Interviewer: What surface of the target does the binder cover?

Designer: A mostly helical face, with an adjoining loop and a little strand, on a polyhydroxyalkanoic acid system family protein from Derxia. All structures and binding outcomes here are computed, not measured.

Interviewer: The target sequence is: MASISITRNHQLGLEGARRVSQKVVDKLAEKFGLSSGGWQGNSLAFYRPGVDGKVQISDSRVEVTIELGFMFAGFAGAIEQQLAASIDKAIAAG

The starting nanobody is: QVQLQESGGGLVQAGGSLRLSCAASGNTDSLIIMGWYRQAPGKEREFVAAIDRGGNTNYADSVKGRFTISRDNAKNTVYLQMNSLKPEDTAVYYCASLLSPYWGQGTQVTVSS

The predicted pose of the binder on its target:
């Protein structure tokens, strides 16, 4: 099992963070065939076989965690780089 | 979108070798991890090997030491060198993007004893 944890500060406020996070998860779902579990408070789950992810938001932070199945052993770094770039782009676009 | 096209399958005697190729075309930016699955008649599709853009690899235990995956990023092509082939390796081999819903149509590999 490998895991990814990304945290970013932002100035978007809670509703801005929710909007940005939803856009990121929607794009990941389309691109990678993920399902979303809907918002549970300030947390949004997404998953497919071998990938379990969660976005947690506040008025100043976005935290993304992903647990990766064994077939992705050794690839966590490449996946993290791609995810971090997507998150940074989305926050900047606000 | 992305299209994946396998080639290089065929009939080979046990102990022989084959090299499979998978050419990707279209918007390939999402092809971070590429790999091969295989499906024998009456069995579920199983993971064979994968490679990321940096050359890191992962193999199923059943093929370690016999199969080698490689990647030419400039050509958007992934290769599977299969050595010391066994009848148990007989299957349709599919190229796939491991993080995306893109699959090739498959290429048949048949290993006779």
């Amino acid at each position: 099992m490998a895991s990814i944890s990304i945290t970013r500060n932002h100035q978007l406020g809670l509703e801005g963070a929710r909007r940005v996070s939803q856009k990121v998860v929607d794009k990941l779902a389309e691109k990678f065939g993920l399902s979303s579990g809907g918002w549970q408070g300030n947390s949004l789950a997404f998953y497919r076989p071998g990938v379990d992810g969660k976005v947690q938001i506040s008025d100043s932070r976005v935290e993304v965690t992903i647990e990766l199945g064994f077939m992705f052993a050794g690839f966590a770094g490449a996946i993290e780089q791609q995810l971090a770039a997507s998150i940074d782009k989305a926050i900047a676009a606000g | 979108q992305v299209q994946l096209q396998e080639s290089g399958g065929g009939l080979v005697q046990a102990g022989g070798s084959l090299r499979l190729s998978c050419a990707a075309s279209g918007n390939t930016d999402s092809l971070i991890i590429m790999g091969w699955y295989r499906q024998a008649p009456g069995k579920e599709r199983e993971f064979v090997a994968a490679i990321d853009r940096g050359g890191n690899t992962n193999y199923a235990d059943s093929v370690k030491g016999r199969f080698t995956i490689s990647r030419d990023n400039a050509k958007n092509t992934v290769y599977l060198q299969m050595n010391s082939l066994k009848p148990e390796d007989t299957a349709v081999y599919y190229c796939a993007s491991l993080l995306s819903p893109y699959w090739g149509q498959g290429t048949q590999v048949t290993v006779s004893s």

Numbering runs sequentially along each chain, with no antibody scheme, and every swap is in the binder. Is a design with T57F in CDR2 and L99F in CDR3 worth synthesizing for tighter binding?

Designer: No, it's predicted to bind worse than the start. Both swaps add bulky rings, but neither this design nor the start has a reliable placement on the target, so contacts can't explain it.

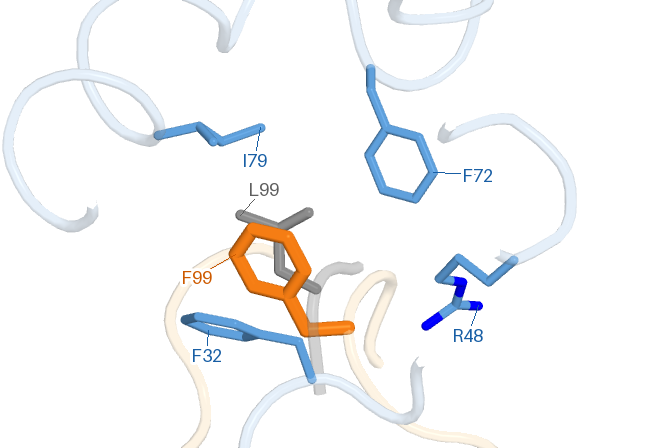
L99F near target F32, R48, F72 and I79, with the old side chain gray, the new one orange and target residues blue. Only one of the repeated predictions is pictured each time, with dashes for its possible hydrogen bonds; the description keeps to bonds found in a majority of the models.

Interviewer: Assume A50L and D52N go into CDR2. Is binding predicted to drop?

Designer: Yes, it drops against the start, which remains the running best. One swap adds bulk and the other removes a charge, but the placement is again too uncertain to interpret.

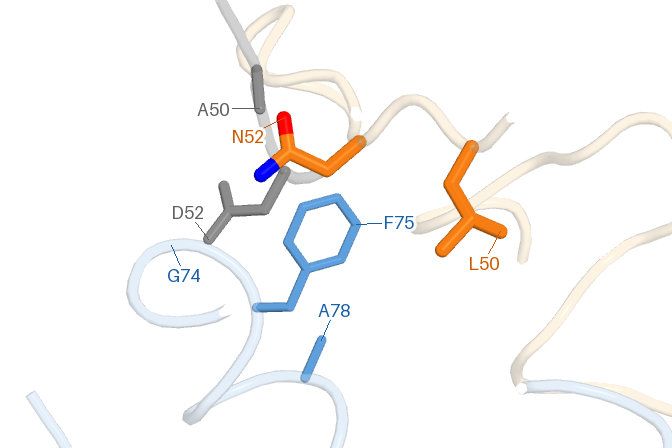
A50L and D52N near target G74, F75 and A78.

Interviewer: Do S30Y in CDR1 and P101G in CDR3 weaken the interaction?

Designer: No, it's predicted to tighten greatly, and both swaps enter the running best. A defined pose appears, with Y30 against target K27, K31, F32 and Q82. A tyrosine ring can cover lysine stems and a phenylalanine in a way serine cannot. G101 makes no lasting contact, though it may free its loop, so the credit stays shared.

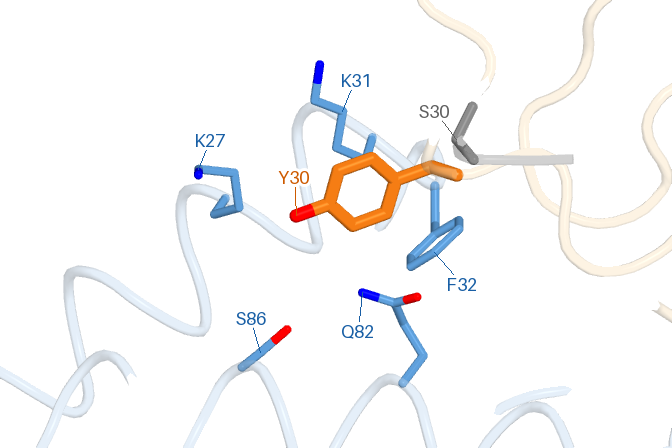
S30Y with target K27, K31, F32, Q82 and S86.

Interviewer: Would adding I32R in CDR1 and L99N in CDR3 improve our hit?

Designer: No, that's a large predicted setback, with no dependable pose. In the running best, I32 rests on target F32, A78 and Q82. L99 lies against target F32, F72 and I79, and its backbone hydrogen-bonds to target R48. Charged or polar groups probably suit these largely greasy sites poorly.

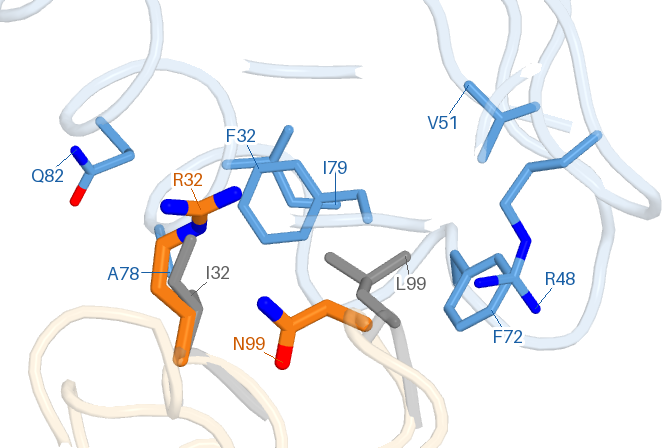
I32R and L99N laid onto the earlier pose, with target F32, R48, F72, A78, I79 and Q82.

Interviewer: Should T57R with N58A, both in CDR2, count as a gain of binding?

Designer: No, it loses predicted binding. T57 and N58 only graze target F75. A58 settles against that ring, while R57 has no steady partner. These small changes don't clearly explain the loss.

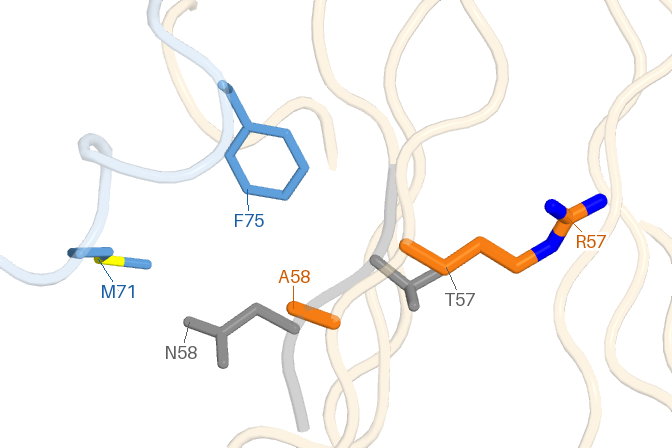
T57R and N58A near target M71 and F75.

Interviewer: For N56T with N58I, also in CDR2, which way does binding move?

Designer: Downward, in the prediction. T56 keeps the contact N56 has with target F75, and I58 now leans on that ring too. However, binder L98 loses target M71, which may offset the added packing.

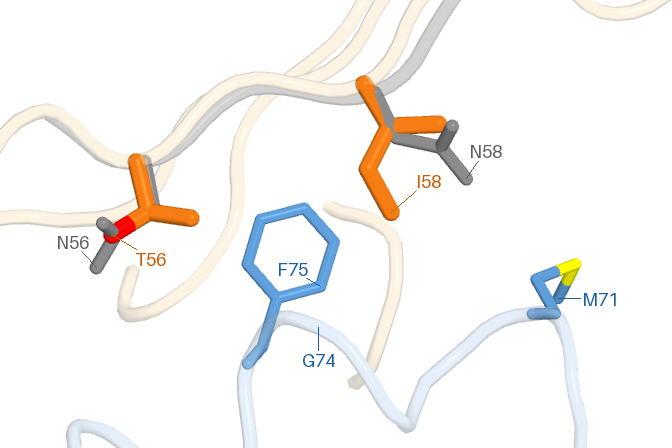
N56T and N58I with target M71, G74 and F75.

Interviewer: Is Y30H with T57H worth making?

Designer: No, it's expected to bind worse. The smaller H30 keeps target K31 and F32 but lets go of K27 and Q82, while H57 still just brushes target F75. Binder D29 gains a salt bridge to target K31, and binder S100 loses its hydrogen bond to that residue's backbone. The new charge pair apparently doesn't cover the losses.

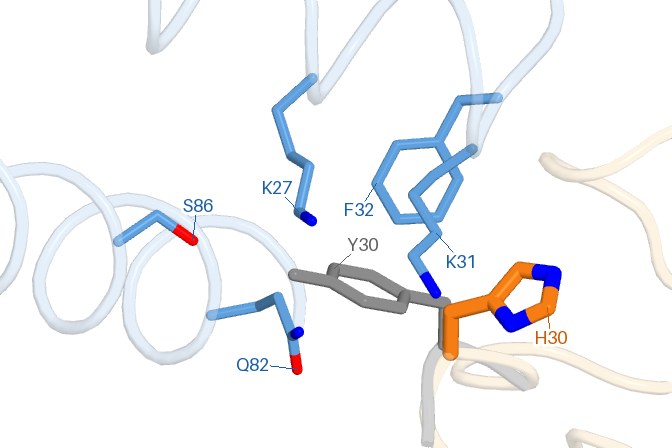
Y30H with target K27, K31, F32 and Q82.

Interviewer: Suppose we introduce N58W and L99G. Does predicted binding fall?

Designer: Yes, steeply, and the pose becomes uncertain. Glycine removes the side chain that sits among target F32, F72 and I79, probably leaving a hollow. Tryptophan may also crowd a position that scarcely meets target F75.

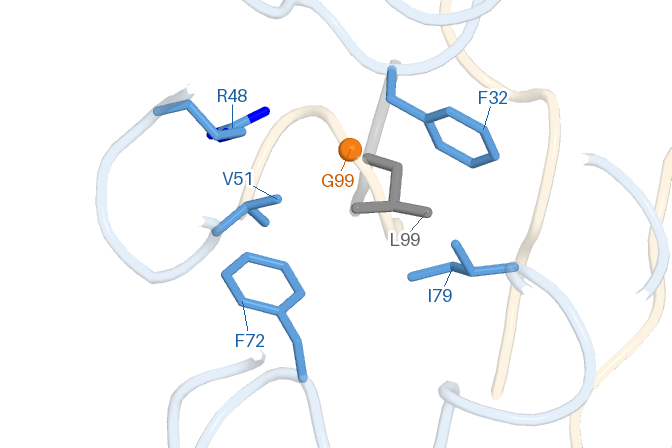
L99G with target F32, R48, V51, F72 and I79.

Interviewer: Do I33F in CDR1 and D52G in CDR2 loosen the interaction?

Designer: Yes, severely, according to the prediction, and no clear pose remains. I33 normally presses on target F75 and I79, and D52 on target F75 and A78. A ring may be too large for the first spot, while glycine offers no side chain at the second.

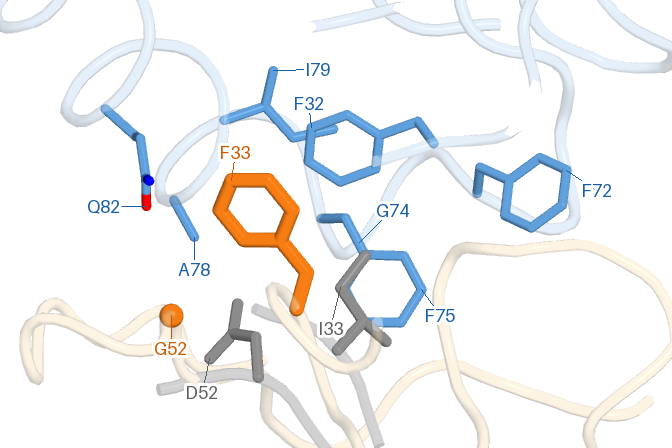
I33F and D52G with target F72, F75, A78 and I79.

Interviewer: Would L99I with S100E, in CDR3, improve on the running best?

Designer: No, it's a major predicted setback, without a trustworthy pose. Isoleucine is as greasy as leucine but branches nearer the backbone, so it may fit target F32, F72 and I79 badly. Glutamate also removes the S100 hydroxyl, a natural partner for the backbone of target K31. Either could be responsible.

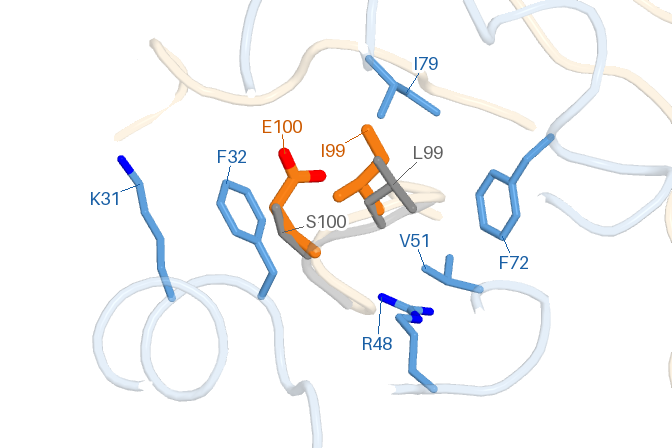
L99I and S100E with target K31, F32, R48, F72 and I79.

Interviewer: Is N56I with L99F a gain-of-binding design?

Designer: No, it loses a great deal of predicted binding, and its placement is unresolved. N56 lies on target F75 and L99 in the cluster around target F72. Both replacements are hydrophobic, so greasiness alone seems insufficient. Every design replacing L99 so far fares worse, though always alongside another swap.

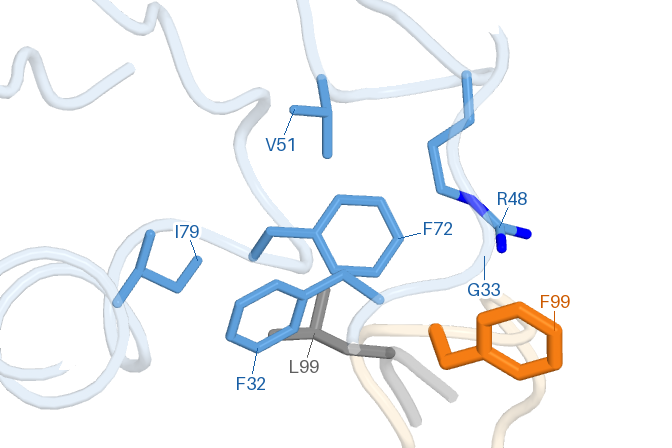
L99F with target F32, R48, V51, F72 and I79.

Interviewer: What direction does binding take with I32F and, in CDR2, I51V?

Designer: Sharply downward, as modelled. The new ring keeps target A78 and Q82 but trades target F32 for I79. V51, like I51, hardly reaches target F75. Binder F47 picks up target F70, and binder N58 hydrogen-bonds to the backbone of target F70 and M71. But Y30 loses target F32 and Q82, and D52 loses target A78. The binder seems to shift away from its better contacts.

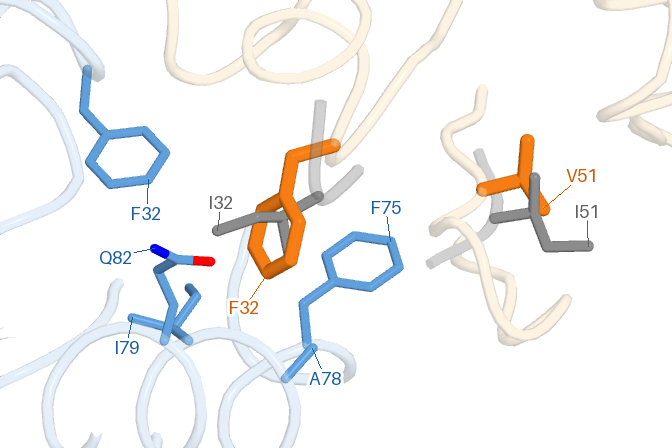
I32F and I51V with target F32, F75, A78, I79 and Q82.

Interviewer: Is Y30S with N56T worth synthesizing?

Designer: No, it's predicted to bind far worse, with no settled pose. Serine can't span target K27, K31, F32 and Q82 as tyrosine does. The earlier N56T design keeps its pose and its contact with target F75, so I suspect the missing ring.

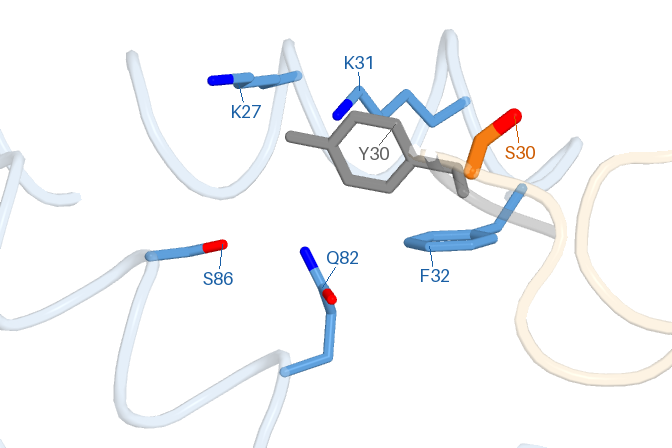
Y30S with target K27, K31, F32 and Q82.

Interviewer: Assume I33R and T57K. Is binding predicted to drop?

Designer: Yes, heavily, and the pose is lost. Arginine brings a charge where I33 meets target F75 and I79, which is probably costly. Lysine adds another at a position that only skims target F75, so its share is unclear.

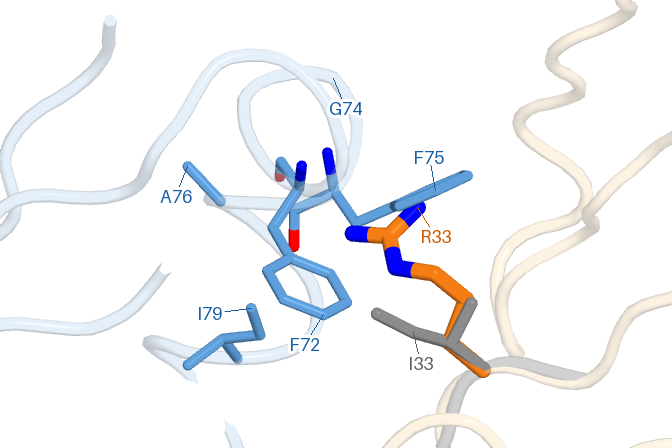
I33R laid onto the earlier pose, with target F72, G74, F75 and I79.

Interviewer: Does Y30S with N58T weaken the interaction?

Designer: Yes, the prediction is much weaker, with no credible placement. N58 has little contact with target F75 to lose, whereas Y30 covers a broad patch around target F32. Both reversions to serine lose the pose despite keeping G101, which suggests the tyrosine matters.

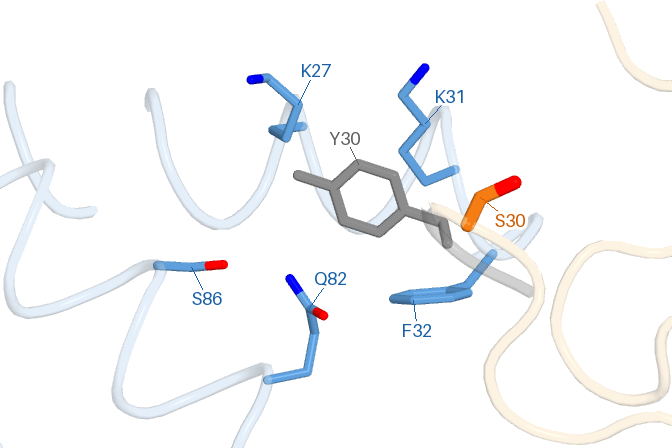
Y30S laid onto the earlier pose, with target K27, K31, F32 and Q82.

Interviewer: Would T57F with N58K improve our hit?

Designer: Yes, it's a large predicted improvement, and both swaps join the running best. Where N58 grazes target F75, K58 lies against target M71, while binder L98 gives up that methionine. Lysine's long carbon stem can pack there with its charge presumably in water. F57, like T57, only brushes target F75. The contacts don't fully explain so big a gain, and neither swap is tested alone.

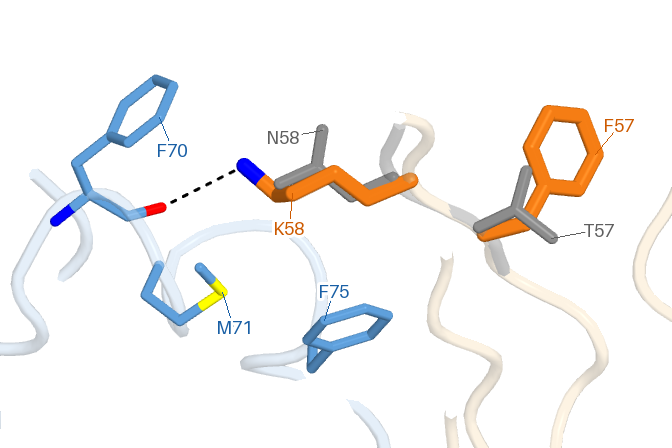
T57F and N58K with target F70, M71 and F75.

Interviewer: Should I33L with A50K, in CDR2, be considered a gain of binding?

Designer: No, predicted binding falls far, and the pose becomes doubtful. I33 and A50 both sit on target F75, with I33 also reaching target I79. Leucine changes the branching, and lysine puts a long, charged chain where a methyl fits. Either may disturb the packing.

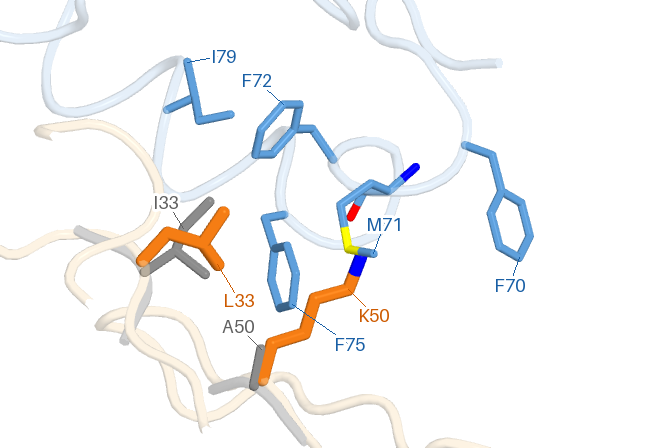
I33L and A50K laid onto the earlier pose, with target M71, F72, F75 and I79.

Interviewer: Which design comes out best overall?

Designer: The one carrying S30Y, T57F, N58K and P101G. It's predicted to bind far better than the start, with moderate confidence in the interface.

Its sequence is: QVQLQESGGGLVQAGGSLRLSCAASGNTDYLIIMGWYRQAPGKEREFVAAIDRGGNFKYADSVKGRFTISRDNAKNTVYLQMNSLKPEDTAVYYCASLLSGYWGQGTQVTVSS

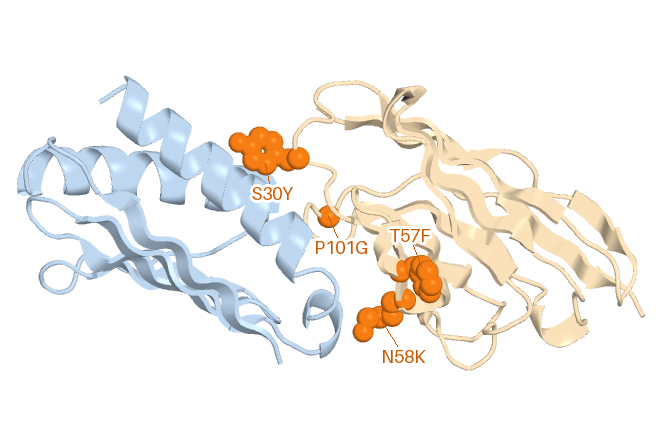
The whole final complex, with the target pale blue, the binder pale orange and side chains that differ from the start as orange spheres.

Interviewer: So what does this target want from a binder?

Designer: The predictions favor close-fitting cover for its hydrophobic residues. That means tyrosine at binder position 30 across target K27, K31, F32 and Q82, and leucine at 99 among target F32, F72 and I79. They favor isoleucines at 32 and 33, spanning target F32, F75, A78 and I79, with compact A50 and D52 against target F75. Binder K58 and framework F47 cover target M71. Hydrogen bonds run from binder R53 to target Q82, from S100 to the target K31 backbone, and from the L99 backbone to target R48.

They disfavor shrinking Y30, putting charges or rings at 32 and 33, lengthening A50, and replacing L99, even with another hydrophobe. Since the swaps come in pairs, each single-position preference remains an inference.